A nanobody against the molybdopterin synthase sulfur carrier subunit

The starting design is a nanobody that uses all three CDR loops and part of its framework to hold the sulfur carrier subunit of molybdopterin synthase. No experimental measurements are involved: every structure and binding effect here is a computational prediction.

Target: MIKVLFFAQTRELVGVDSVDVEANFDTVESLRAHLAEQEGKWSLALEAGKLLAAVNQSIVPLETTLQDGDEVAFFPPVTGG

Starting nanobody: QVQLQESGGGLVQAGGSLRLSCAASGRTDGIEYMGWFRQAPGKEREFVAAVFWENDATYNADSVKGRFTISRDNAKNTVSLQMNSLKPEDTAVYYCAAESKDLRTGEYYDYWGQGTQVTVSS

A model of the two together, with the target as the first chain:
Amino acid sequence: MIKVLFFAQTRELVGVDSVDVEANFDTVESLRAHLAEQEGKWSLALEAGKLLAAVNQSIVPLETTLQDGDEVAFFPPVTGG
Amino acid sequence: QVQLQESGGGLVQAGGSLRLSCAASGRTDGIEYMGWFRQAPGKEREFVAAVFWENDATYNADSVKGRFTISRDNAKNTVSLQMNSLKPEDTAVYYCAAESKDLRTGEYYDYWGQGTQVTVSS
């Protein structure tokens, strides 16, 4: 199982604090894409290029490999300037 | 409106320590998280660390893990970045940043400080 946490605007858009998923995803990107296919605001919340991802509290690139028992967090970057 | 003010930057020798602070003022009741980004000359701005108001969870860039610690002072809406074992590669302008929800409208806004220079000499 992989535990996925959502924070800030991302959490508000998806409407839950966390989900548990089967460890059937090779990378953070494959997990992001899967979750983004859900109805409602999931695709907006998890739009590639507008999201920071962490694995086990370290910020990582989306191509990072996942393993069973990993904790993934998604939250929006502070943008602009 | 949220205003962010950084302090604590400066010059330090490699292996040394600095503590940065960022105070938030204005409409701070909607802050979701605060954190630090940095930008070295000729490079893109990169994430350093963040702390979330909801549960005080902290996240770090892998390059600073174990060396930098972000913490929060609830009494003053202030976050601090304790930077230990500094390396020349840590030389950058460090920006405080916040994401805040306007509780009246529900809209999210991003805020940046002016930046504070950290220079680590070898």

Residues are numbered sequentially along each chain, not by an antibody scheme. The binder's CDR2 covers a strand surface around target Phe7 and Phe75, while CDR1 and CDR3 reach a short helix bearing target Arg11 and Glu12. The target's tail, from Pro76 onward, runs past CDR1, CDR3 and the framework. Each mutant is built on and compared with the reference, the best design so far.

The first mutant changes threonine 58 to isoleucine and tyrosine 59 to phenylalanine in CDR2, and tyrosine 108 to alanine in CDR3. Predicted affinity falls. In the reference, Thr58 only grazes the target, but Tyr59 lies against target Phe7, Ala54, Gln57, Ala73 and Phe75. Tyr108 rests on target Ala8, Gln9 and Glu12 and hydrogen-bonds to Glu12, which alanine cannot do. The mutant has no reliable pose, so its contacts are unknown.

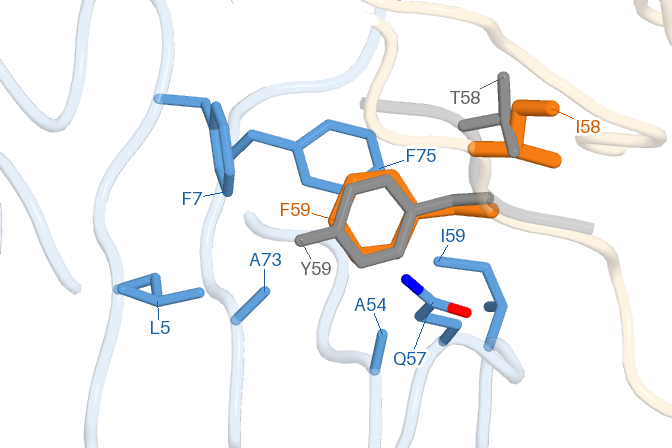
Tyrosine 59 to phenylalanine and threonine 58 to isoleucine near target Phe7, Gln57 and Phe75, with old side chains gray, new ones orange and target residues blue. Only one of the repeated predictions is pictured each time, with dashes for its possible hydrogen bonds; the text follows the consensus of the predictions, so the two can differ.

Changing glutamate 54 to asparagine and alanine 57 to aspartate, both in CDR2, is predicted to stabilize the complex. Binder Glu54 forms a salt bridge with target Arg11 but also sits near the like-charged Asp17. Asparagine gives up both interactions and just brushes target Phe7, while binder Asp57 lightly touches Phe7 and Gln57. Relief of repulsion may outweigh the lost bridge, though neither replacement is isolated. This becomes the reference.

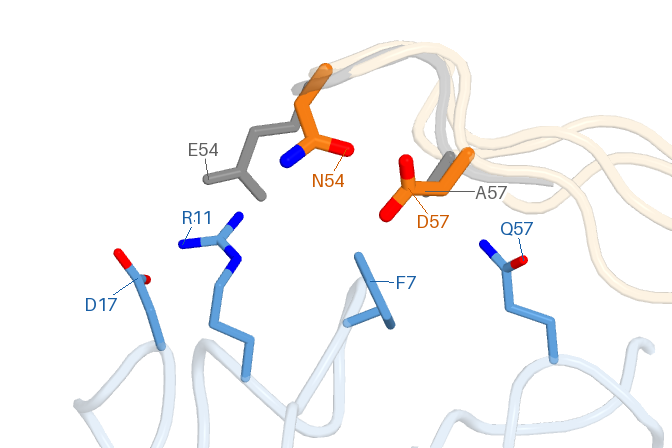
Glutamate 54 to asparagine and alanine 57 to aspartate, with target Phe7, Arg11, Asp17 and Gln57.

With aspartate 57 to asparagine and, at the base of CDR3, alanine 97 to phenylalanine, the mutant scores below the reference. Position 57 keeps its faint contacts and position 97 still meets target Val78, but binder Tyr33 loses its hydrogen bond to the Val78 backbone. The larger ring may crowd the tail.

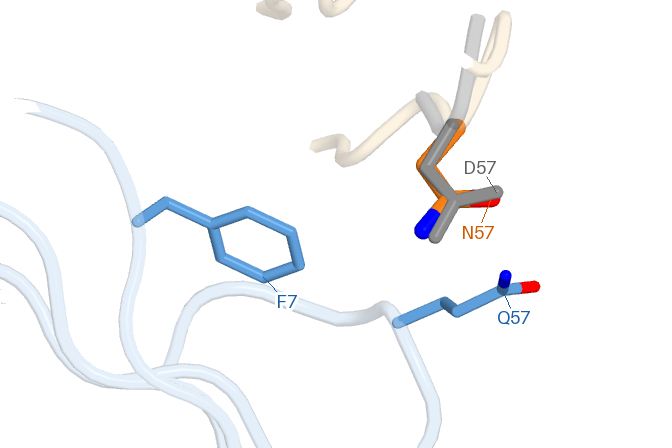
Aspartate 57 to asparagine beside target Phe7 and Gln57.

Next come tyrosine 33 to isoleucine in CDR1, asparagine 54 to methionine, and aspartate 110 to tyrosine in CDR3. Predicted affinity falls sharply. Binder Tyr33 contacts target Ala8, Phe75 and Val78 and hydrogen-bonds to the backbone of Pro76 and Val78, while binder Asp110 bonds to Thr79. Disturbing both grips on the tail plausibly explains why no dependable pose emerges.

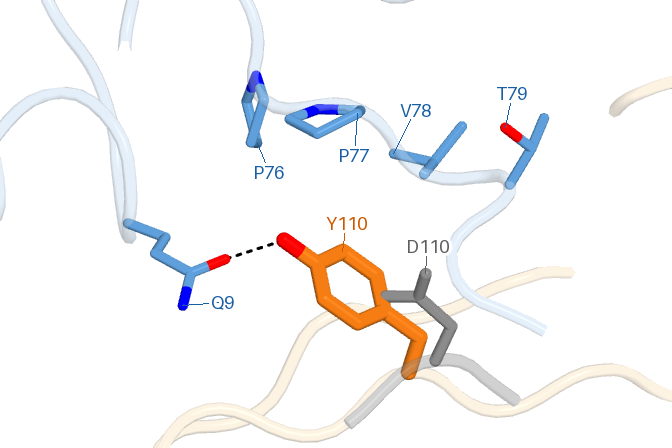
Aspartate 110 to tyrosine beside target Pro77, Val78 and Thr79.

Together, glutamate 32 to alanine in CDR1, tyrosine 59 to isoleucine and tyrosine 108 to aspartate are predicted to destabilize the complex severely. Binder Glu32 can no longer pair with target Arg11, two contacting rings disappear, and Asp108 would bring negative charge toward target Glu12. The mutant's position is unresolved.

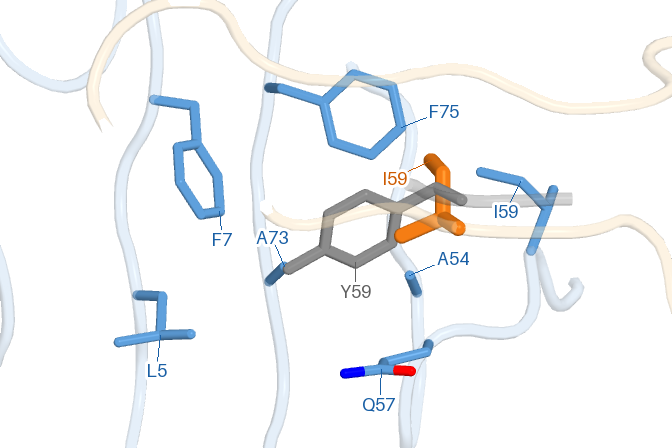
Tyrosine 59 to isoleucine near target Phe7, Ala73 and Phe75.

A mutant carrying phenylalanine 52 to threonine in CDR2, asparagine 54 to aspartate and tyrosine 108 to arginine underperforms heavily in silico. Binder Phe52 sits against target Phe7 and Phe75, a greasy patch that threonine would cover poorly. Arginine could in principle pair with target Glu12, but no trustworthy pose supports this.

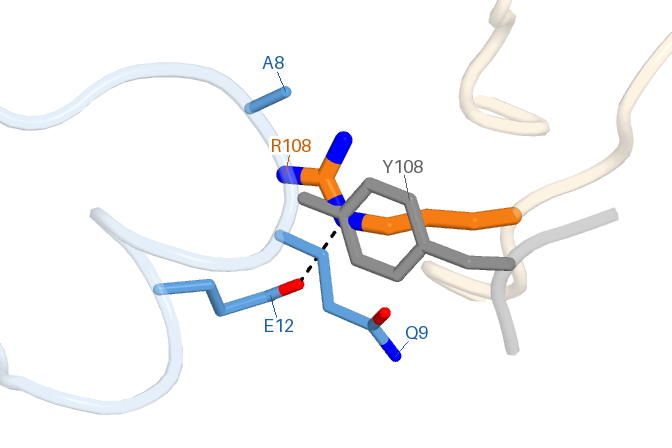
Tyrosine 108 to arginine beside target Ala8, Gln9 and Glu12.

The same positions now take phenylalanine 52 to arginine, asparagine 54 to leucine and tyrosine 108 to tryptophan, and the result scores far below the reference. Arginine would put a charge on the target's aromatic patch, and tryptophan is bulkier than tyrosine and lacks its hydroxyl. Either could explain the uncertain pose.

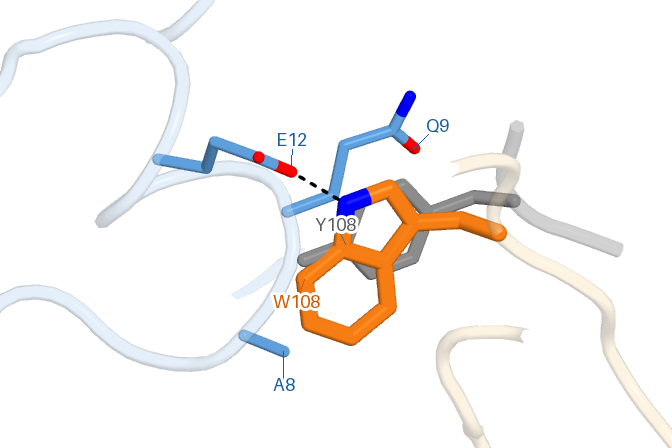
Tyrosine 108 to tryptophan, with target Ala8, Gln9 and Glu12.

Pairing asparagine 54 to phenylalanine with aspartate 110 to leucine is predicted to diminish binding. Binder Asn54 has little contact to lose, whereas Asp110 hydrogen-bonds to both the backbone and side chain of target Thr79. Leucine's side chain can do neither, a possible reason the mutant cannot be placed reliably.

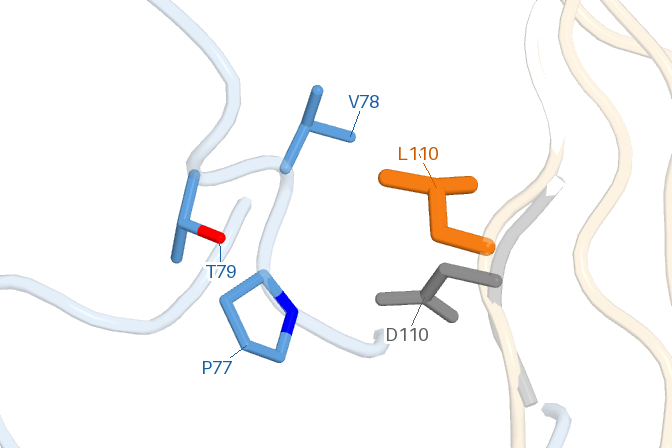
Aspartate 110 to leucine near target Val78 and Thr79.

After tyrosine 33 to lysine, asparagine 54 to aspartate and tyrosine 108 to serine, predicted affinity drops steeply. No firm pose results. Flexible lysine is probably a poor substitute for a ring against the target's tail, and serine is likely too short to cover target Ala8 and Gln9.

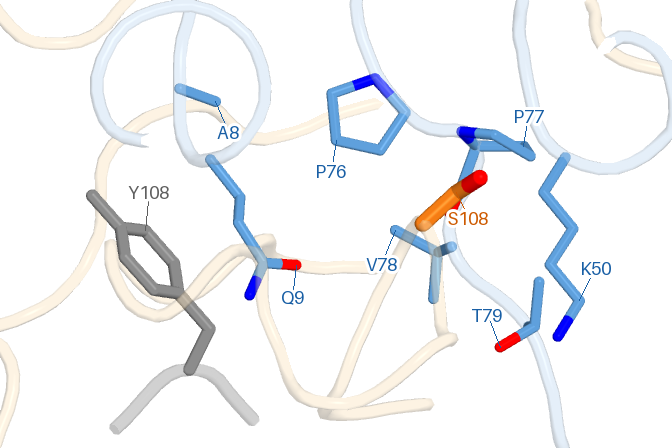
Tyrosine 108 to serine, laid onto the earlier design's pose, with target Ala8, Gln9 and Pro76 to Thr79.

Another mutant combines glutamate 32 to aspartate, glutamate 99 to arginine in CDR3, and tyrosine 108 to arginine. It scores well below the reference. All three original residues face the target's helix, with Glu99 bonding to the Gln9 backbone. Shorter Asp32 might miss target Arg11, but without a credible pose this is conjecture.

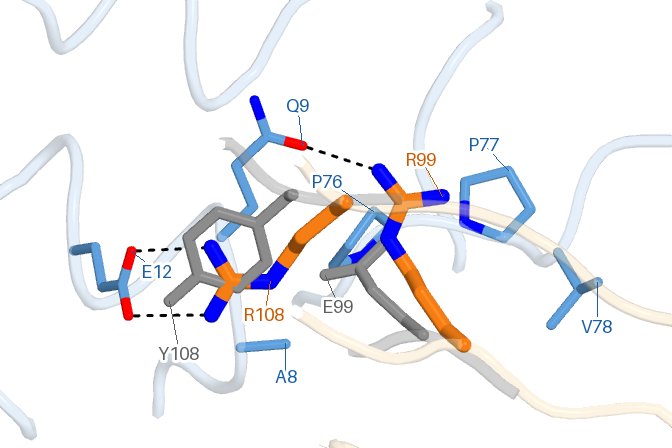
Tyrosine 108 to arginine and glutamate 99 to arginine, with target Gln9, Glu12 and Pro76 to Val78.

Tyrosine 33 to methionine with tyrosine 108 to arginine is predicted to weaken the complex greatly. Methionine is hydrophobic but lacks a hydroxyl to offer the target's tail, and the ring against the helix is also gone. The pose is again indeterminate.

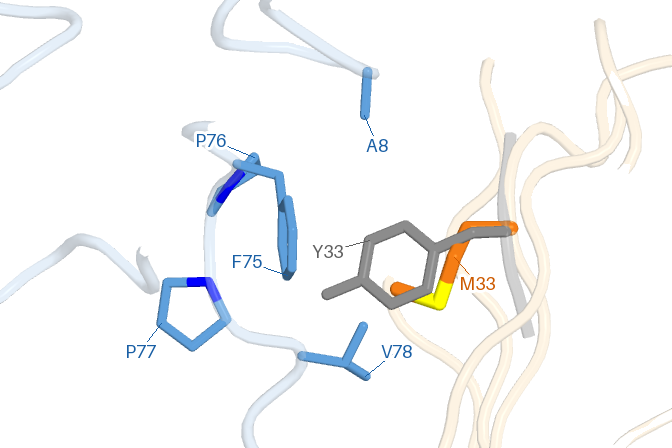
Tyrosine 33 to methionine near target Phe75, Pro76 and Val78.

Changing phenylalanine 52 to methionine, tryptophan 53 to isoleucine in CDR2 and leucine 103 to tyrosine in CDR3 is predicted to boost binding substantially. Binder Met52 retains the contacts with target Phe7 and Phe75, while positions 53 and 103 make no lasting contact before or after. Binder Asn54 and Asn55 now settle against target Phe7, and Thr58 gains a backbone hydrogen bond to target Gln57. This suggests a better-seated CDR2, although no single replacement can be credited. The mutant becomes the reference.

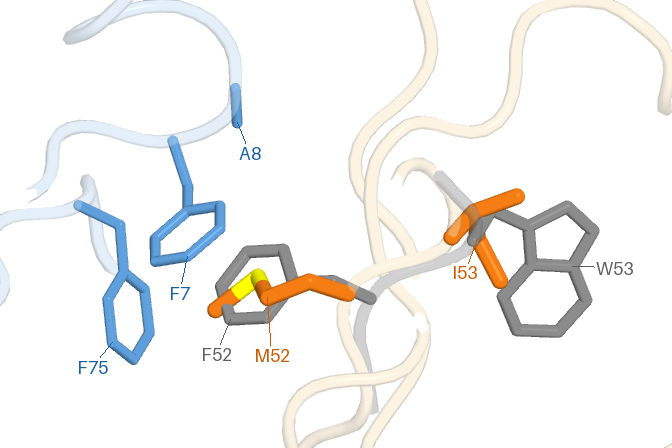
Phenylalanine 52 to methionine and tryptophan 53 to isoleucine, with target Phe7, Ala8 and Phe75.

With glutamate 32 to alanine, tyrosine 59 to glutamine and tyrosine 108 to phenylalanine, predicted affinity falls a long way. The replacements remove the charge that pairs with target Arg11, a ring on the strand surface and the hydroxyl available to target Glu12. The prediction settles on no clear pose, and these losses cannot be separated.

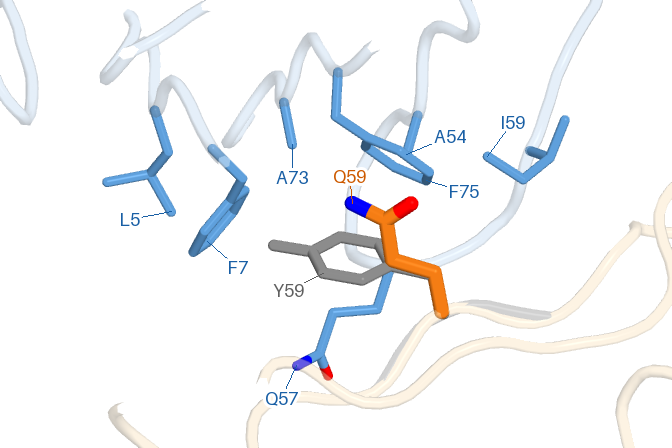
Tyrosine 59 to glutamine, laid onto the earlier design's pose, near target Phe7, Gln57 and Phe75.

A mutant with asparagine 54 to methionine, glutamate 99 to lysine and, in CDR3, tyrosine 111 to phenylalanine outperforms the reference in silico. Binder Met54 contacts target Phe7 and Arg11 as Asn54 does, and position 111 still only skims Val78. Lys99 trades the bond to the target's Gln9 backbone for one to the Pro77 backbone, and lies along Gln9, Pro76 and Val78. Binder Phe37 gains contact with target Pro77, and Asp62 a backbone bond with target Ile59. Binder Tyr33 loses its packing against Ala8, and Tyr108 against Glu12. A closer hold on the tail may account for the gain, and all three replacements are carried forward.

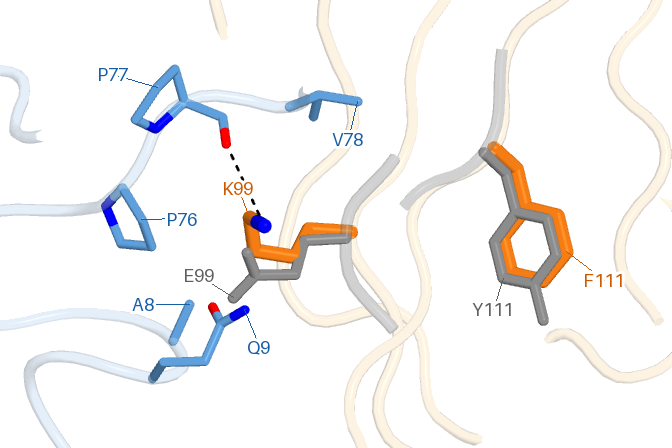
Glutamate 99 to lysine and tyrosine 111 to phenylalanine, with target Gln9 and Pro76 to Val78.

Tyrosine 33 to tryptophan, tyrosine 59 to glycine and lysine 99 to arginine are predicted to diminish binding markedly. Glycine would leave the target's strand surface partly bare, and the two bulkier residues may not fit beside Pro76 and Val78. No convincing pose is available to check this.

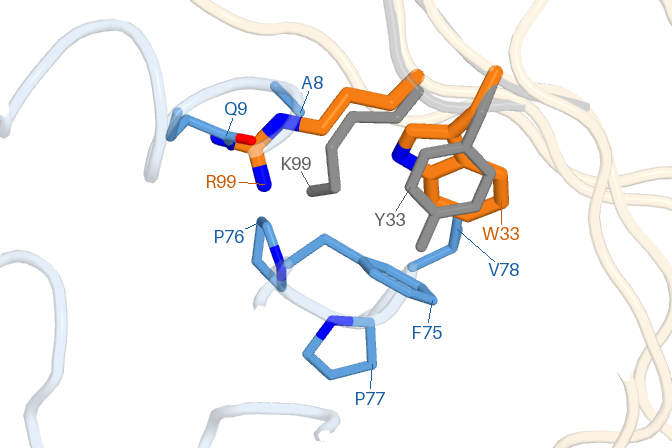
Lysine 99 to arginine and tyrosine 33 to tryptophan, laid onto the earlier design's pose, near target Phe75 to Val78.

Combining threonine 58 to asparagine, tyrosine 59 to glycine and, in CDR3, lysine 101 to leucine gives a mutant that scores far below the reference. Binder Thr58 bonds through its backbone, which asparagine could preserve. The loss of Tyr59's ring and of Lys101's salt bridge with target Glu12 seems a likelier reason for the ill-defined pose.

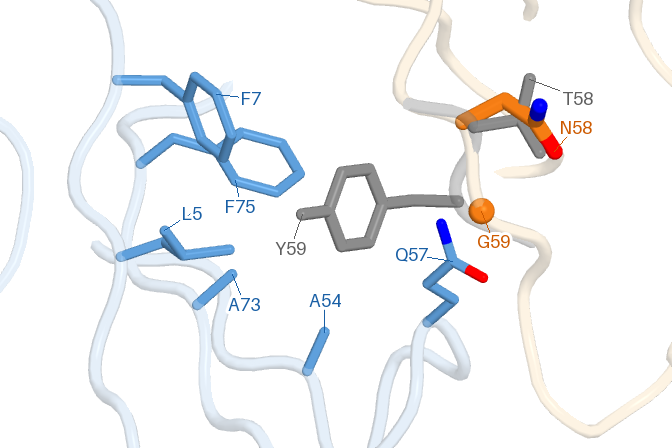
Tyrosine 59 to glycine and threonine 58 to asparagine, laid onto the earlier design's pose, near target Phe7, Gln57 and Phe75.

The best design carries Met52, Ile53, Met54, Asp57, Lys99, Tyr103 and Phe111. It scores far above the starting nanobody, with a confidently modelled interface.

Final nanobody: QVQLQESGGGLVQAGGSLRLSCAASGRTDGIEYMGWFRQAPGKEREFVAAVMIMNDDTYNADSVKGRFTISRDNAKNTVSLQMNSLKPEDTAVYYCAAKSKDYRTGEYYDFWGQGTQVTVSS

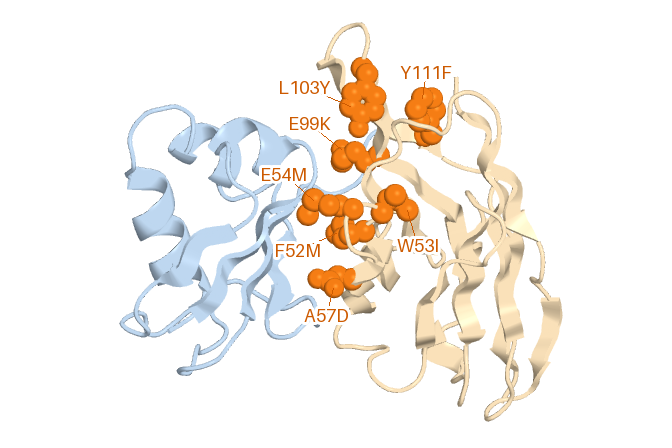
The final complex, with the target pale blue, the binder pale orange and side chains that differ from the start as orange spheres.

The predictions favor a binder that covers target Phe7 and Phe75 with nonpolar surface: Tyr59, framework Phe47 and methionine at 52, with a neutral residue at 54. Along the target's tail, they favor combining packing with backbone hydrogen bonds, as binder Tyr33, Lys99, Asp110 and Trp112 do, while position 97 stays small. At the helix, they favor binder Glu32 opposite Arg11, and Lys101 and Tyr108 opposite Glu12.

They disfavor replacing binder Tyr33, Tyr59, Tyr108 or Asp110. Every mutant that does so loses a reliable pose, though always with other replacements present. Charge on the aromatic patch and an acid near target Asp17 also look best avoided, but like charges are not always prohibitive, since binder Asp57 sits near target Glu71 in the final model.